User: The target is a DUF559 domain-containing protein from an unclassified Pseudoclavibacter, possibly just one domain of it. Where does this nanobody sit on it?

Target: MPPTAHVYTLGDLPVCDVRTTWRMLADVPHYSDADLVAVGDFLVCRAELRADGRQPFAGPRELVEWTGSLSGRSCRRMRQVARLVHDGSQSPMESLTRLLLLEAGLPEPELNADIYDRAGGHLARADLLYRVQRVIPEFDGDQHRTSRAQHARDRERLKALRNEGYEVVQADLRTLTDARAGQEFVAEVERALVQRGMRR

Starting nanobody: QVQLVESGGGLVQAGGSLRLSCAASGSDTRPTLMGWYRQAPGKQREVVATSRRLFSPEYADSVKGRFTISRDNDKNTVDLQMNNLKPEDTADYYCRAEFRKFLEPPEDYWGQGTQVTVSS

Expert: It covers a largely helical site, where leucines mingle with charged residues, and reaches the loop near the target's C-terminus. All structures and outcomes here are computed predictions, with no affinity measurements behind them. Nanobody numbering runs sequentially along the chain.

In the binder's CDR2, R52 forms a salt bridge with target E103, while L54 and F55 lie against target leucines. In its CDR3, F102 and L103 meet the target around E190 and V194. Its framework D74 pairs with target R76.

User: Each trial builds on the incumbent, the best design so far. What does L33A do?

Expert: Computed binding goes down sharply. Binder L33, in CDR1, only grazes target Q183, and alanine makes no steady contact. Yet the pose shifts: binder D74 loses its salt bridge to target R76, and CDR3 loses contact with target L193 and R199. The leucine may support the binder's own loops.

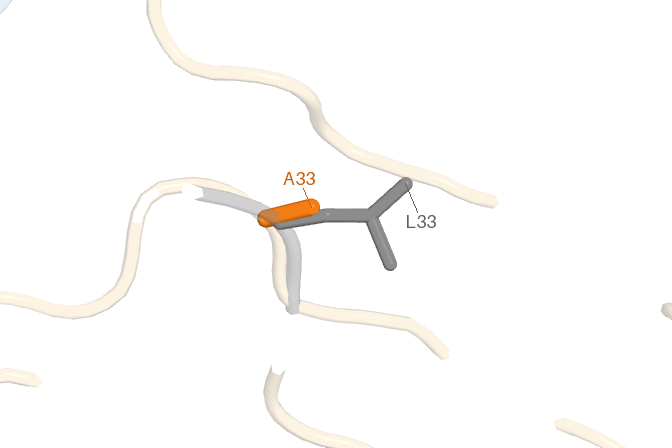
L33A, with the old binder laid onto the new pose, the old side chain gray and the new orange; target residues, blue in these close-ups, are too distant to be drawn. Only one of the repeated predictions is pictured each time, with dashes for its possible hydrogen bonds; a bond that most other predictions lack is treated as absent in the text.

User: What about R52Y/S56K/R100K?

Expert: This is a far poorer predicted binder, with no reliable pose. Tyrosine cannot reproduce binder R52's salt bridge to target E103. Binder S56 only brushes target H30 and S32, as binder R100 does target A104 and E190. The missing salt bridge is a plausible cause, though three simultaneous edits leave that open.

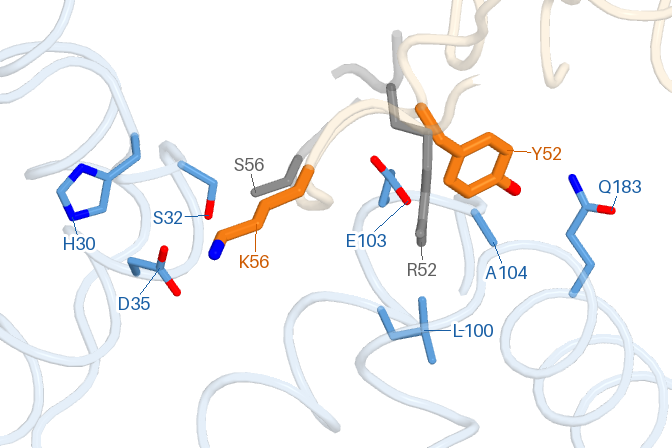
R52Y and S56K laid onto the earlier design's pose, near target H30, S32 and E103.

User: And L103G?

Expert: Computed binding goes up, and this becomes the incumbent. The CDR3 leucine lies against target V194, R199 and R200. Glycine gives up those contacts but keeps the backbone hydrogen bond to target E190, and neighboring binder F102 now reaches V194 and R200. Removing the side chain seems to let that ring settle in.

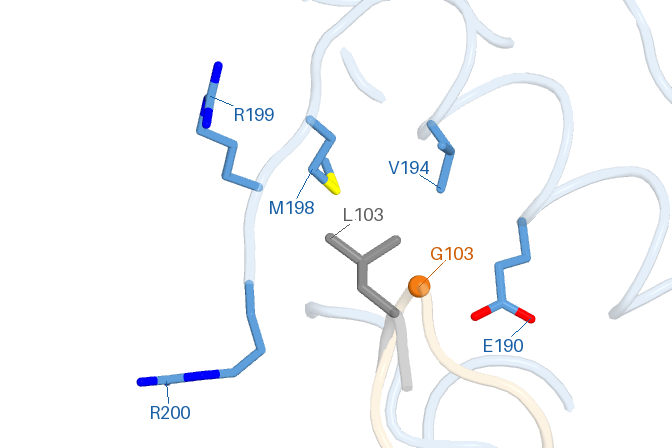
L103G beside target E190, V194, R199 and R200.

User: How does T32N/F55D/E58D fare?

Expert: Predicted binding falls steeply, and the model cannot place the binder with confidence. Binder F55 rests among target A34, L96, L99 and L100, a greasy patch where aspartate's charge would be costly to bury. Shortening binder E58 could also break its hydrogen bond to the backbone of target A179, while binder T32 hardly meets the target. The edits cannot be separated.

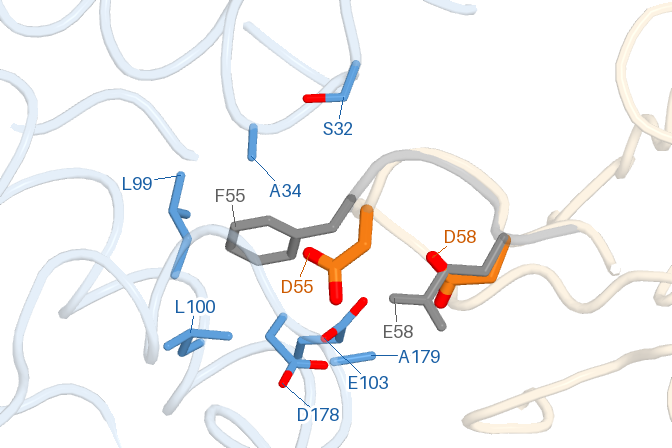
F55D and E58D laid onto the earlier design's pose, near target L99, L100, D178 and A179.

User: What happens with G103V?

Expert: It makes a much poorer predicted binder. Valine keeps the backbone bond to target E190 and adds contact with target V194, so the contacts alone do not explain the drop. A side chain branched so near the backbone may crowd binder F102 or strain the loop.

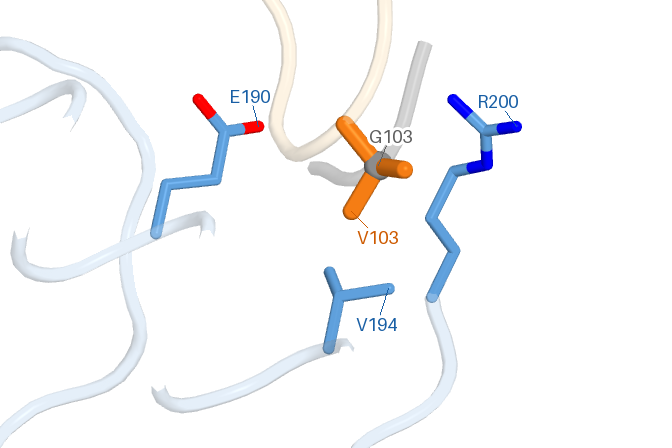
G103V beside target E190, V194 and R200.

User: What does T32S change?

Expert: Computed binding is essentially level, so the incumbent stays. The CDR1 threonine only skims target E103, and serine has no lasting contact. Binder K101 comes near the like-charged target R200, without evident cost.

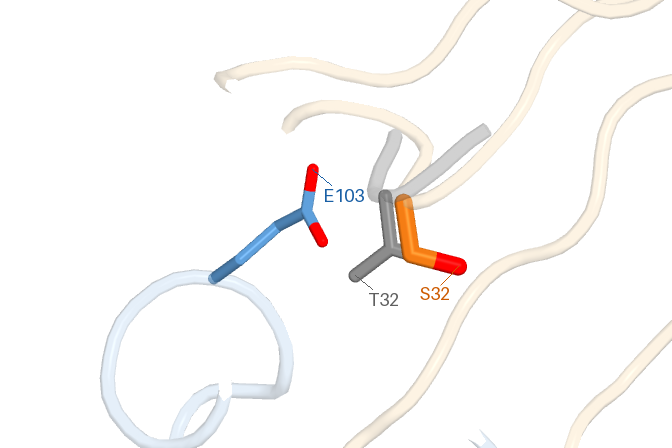
T32S near target E103.

User: How about L54Y?

Expert: Predicted binding holds about steady, and the edit is not kept. Like leucine, tyrosine touches target L84, L99 and E103, and its backbone hydrogen-bonds to D33, A34 and E103. The ring also reaches target L102, for no clear gain.

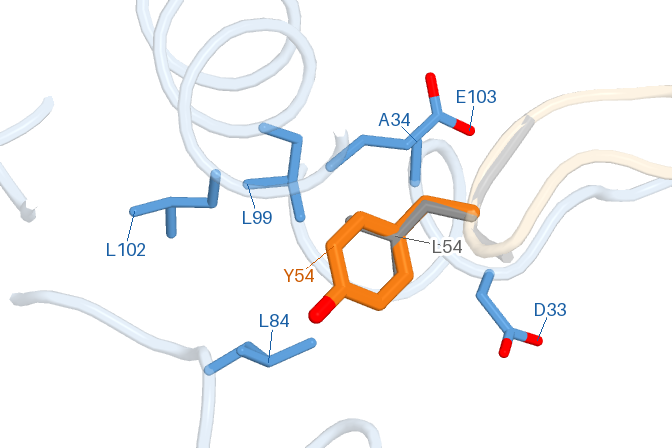
L54Y among target L84, L99, L102 and E103.

User: And L54I/F55W/E58F?

Expert: Computed binding drops heavily, leaving no dependable pose. Isoleucine's branching could disturb the backbone bonds at binder 54, tryptophan may be too bulky for F55's place among the target leucines, and phenylalanine cannot make E58's side-chain hydrogen bonds. Whichever matters most, hydrophobicity alone is not enough.

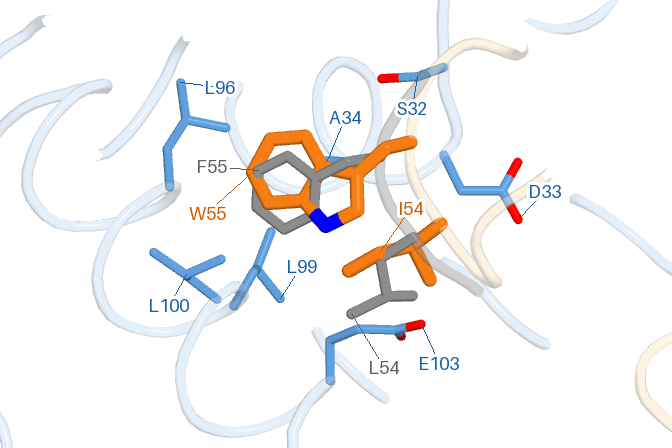
L54I and F55W near target A34, L96, L99 and L100.

User: What comes of L54V/F55Y/F102L?

Expert: The result is a far poorer predicted binder whose placement is uncertain. Both hydrophobic contact areas change at once. In CDR2, valine has less reach and tyrosine brings a hydroxyl toward target leucines. In CDR3, leucine replaces a ring spanning target L106, L193, V194 and M198. Any of these could contribute.

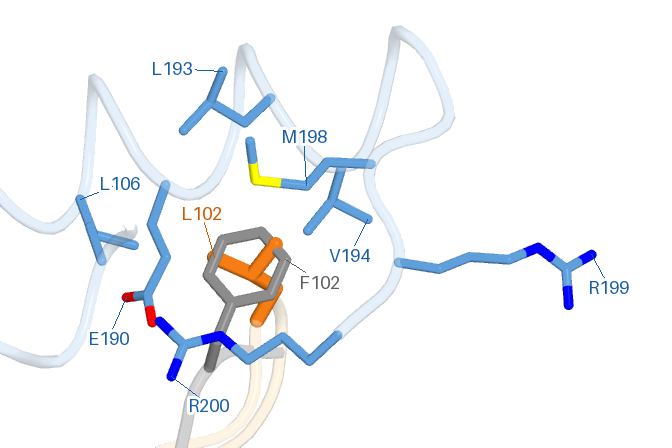
F102L near target L106, L193, V194 and M198.

User: What about R52P/E58P/F102I?

Expert: Predicted binding goes far down, with no convincing pose. The prolines remove the side chains that bond to target E103 and A179, and may distort CDR2. Isoleucine also lacks the broad face of binder F102. The blame cannot be assigned to one edit.

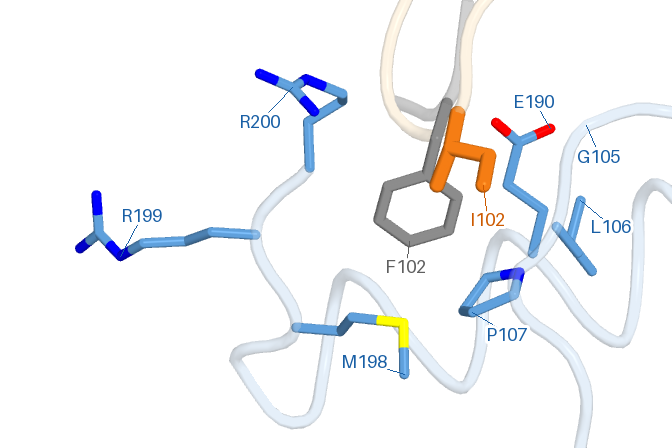
F102I laid onto the earlier design's pose, near target L106, P107 and M198.

User: How does L54F do?

Expert: There is no real change in computed binding, and the incumbent stands. Like tyrosine, phenylalanine preserves leucine's backbone bonds and contacts while adding target L102. This position appears to have room for a ring without needing one.

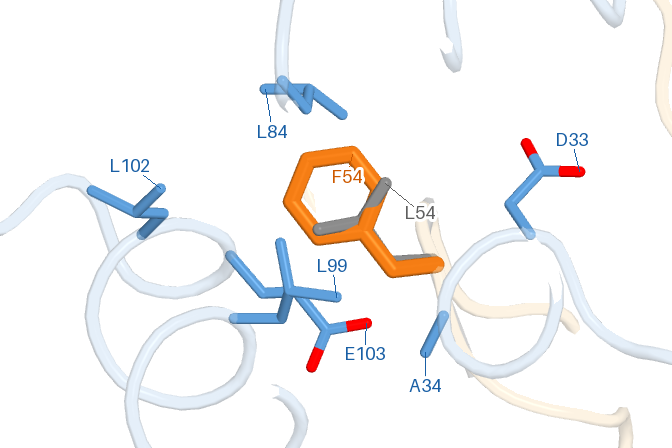
L54F among target L84, L99, L102 and E103.

User: And R53E/F55G/G103Y?

Expert: This variant is a much poorer predicted binder and has no trustworthy pose. Binder R53 hydrogen-bonds to the backbone of target L102 and E103, so glutamate would put negative charge beside an acid. Glycine strips away binder F55's ring, and tyrosine fills the space beside binder F102. Each is a plausible liability.

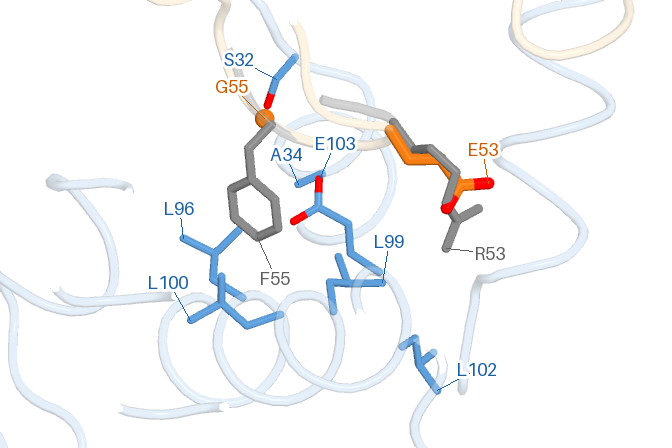
F55G and R53E laid onto the earlier design's pose, near target L99, L100 and E103.

User: What does R53L/L54Y/E104R do?

Expert: Computed binding rises, making this the new incumbent. Binder L53 loses arginine's side-chain hydrogen bonds but still lies against target E103 and bonds to it through the backbone. Binder Y54 adds target L102. Binder 104 barely reaches target E190 either way, though a positive charge may suit that neighbor better. Binder E58 loses both its bond to target A179 and its unfavorable closeness to target D178. L54Y alone is neutral, so the gain presumably involves the other edits or the combination.

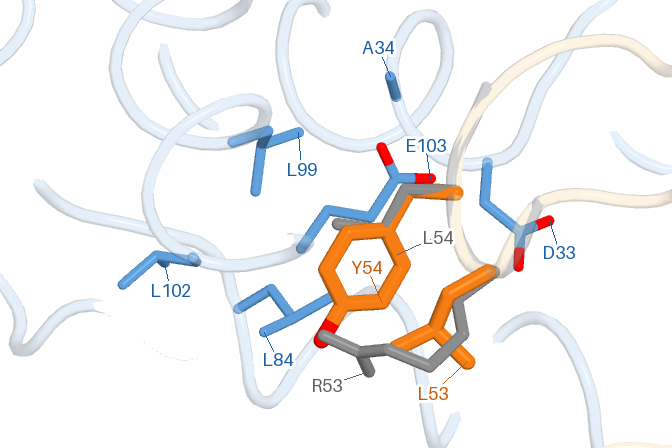
L54Y and R53L near target L84, L99, L102 and E103.

User: What about L53R/Y54L/K101R?

Expert: It is a poorer predicted binder, so the incumbent remains. Both CDR2 reversions keep their backbone bonds, but binder 53 no longer nestles against target E103, and binder 54 loses target L102. Binder K101 scarcely touches target E190, whereas R101 approaches target R200, as does binder R104. Lost packing and charge repulsion may both count.

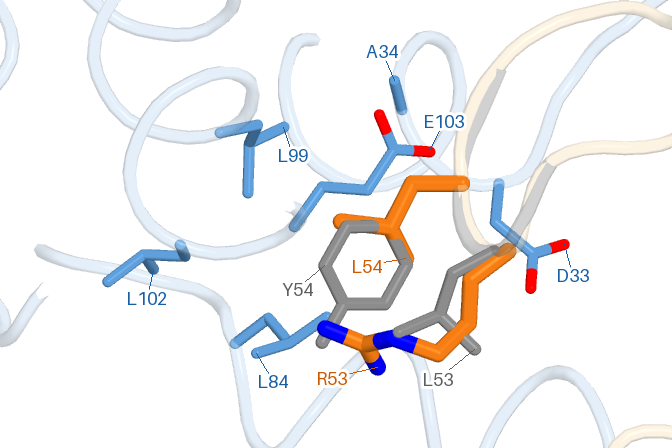
Y54L and L53R near target L84, L99, L102 and E103.

User: And F55V?

Expert: Computed binding goes down a long way, and no pose is well supported. Binder F55 covers target A34, L99, L100 and E103. Valine is hydrophobic too, but probably too short to fill that space. This lone edit shows that the predicted interface depends on position 55.

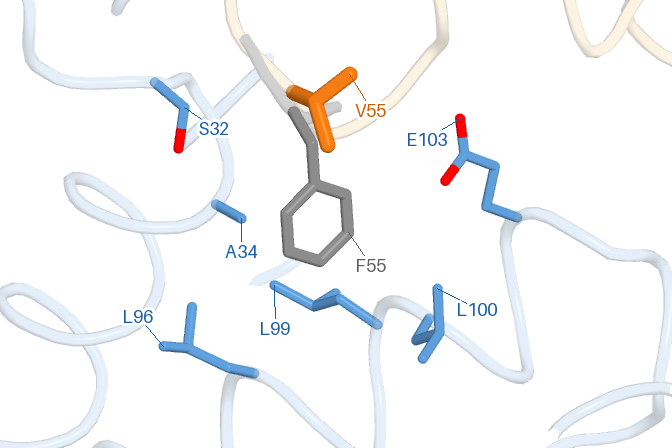
F55V near target A34, L99, L100 and E103.

User: Which design is best overall?

Expert: The one carrying R53L/L54Y/L103G/E104R, a better predicted binder than the start, with a confidently modelled interface.

Final nanobody: QVQLVESGGGLVQAGGSLRLSCAASGSDTRPTLMGWYRQAPGKQREVVATSRLYFSPEYADSVKGRFTISRDNDKNTVDLQMNNLKPEDTADYYCRAEFRKFGRPPEDYWGQGTQVTVSS

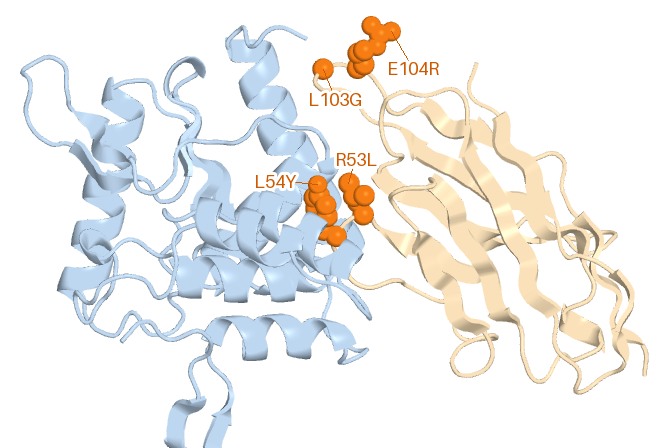
The final complex, with the target pale blue, the binder pale orange and side chains that differ from the start as orange spheres.

User: What does this target want from a binder?

Expert: The predictions favor two hydrophobic anchors: binder F55 against target L99 and L100, and binder F102 against target L106, L193, V194 and M198. Every variant replacing either does much worse, though only F55V tests one alone. They favor glycine at binder 103, which leaves room for F102 while bonding to target E190 through the backbone.

Binder 54 accepts leucine, phenylalanine or tyrosine with its backbone bonds intact, and the best design combines Y54 with L53 and R104. Salt bridges surround the anchors: binder R52 to target E103, binder R100 to target E190, and binder D72 and D74 to target R76.

The predictions argue against shrinking binder F55 or L33, against valine at binder 103 and, more tentatively, against replacing binder R52 or adding positive charge near target R200.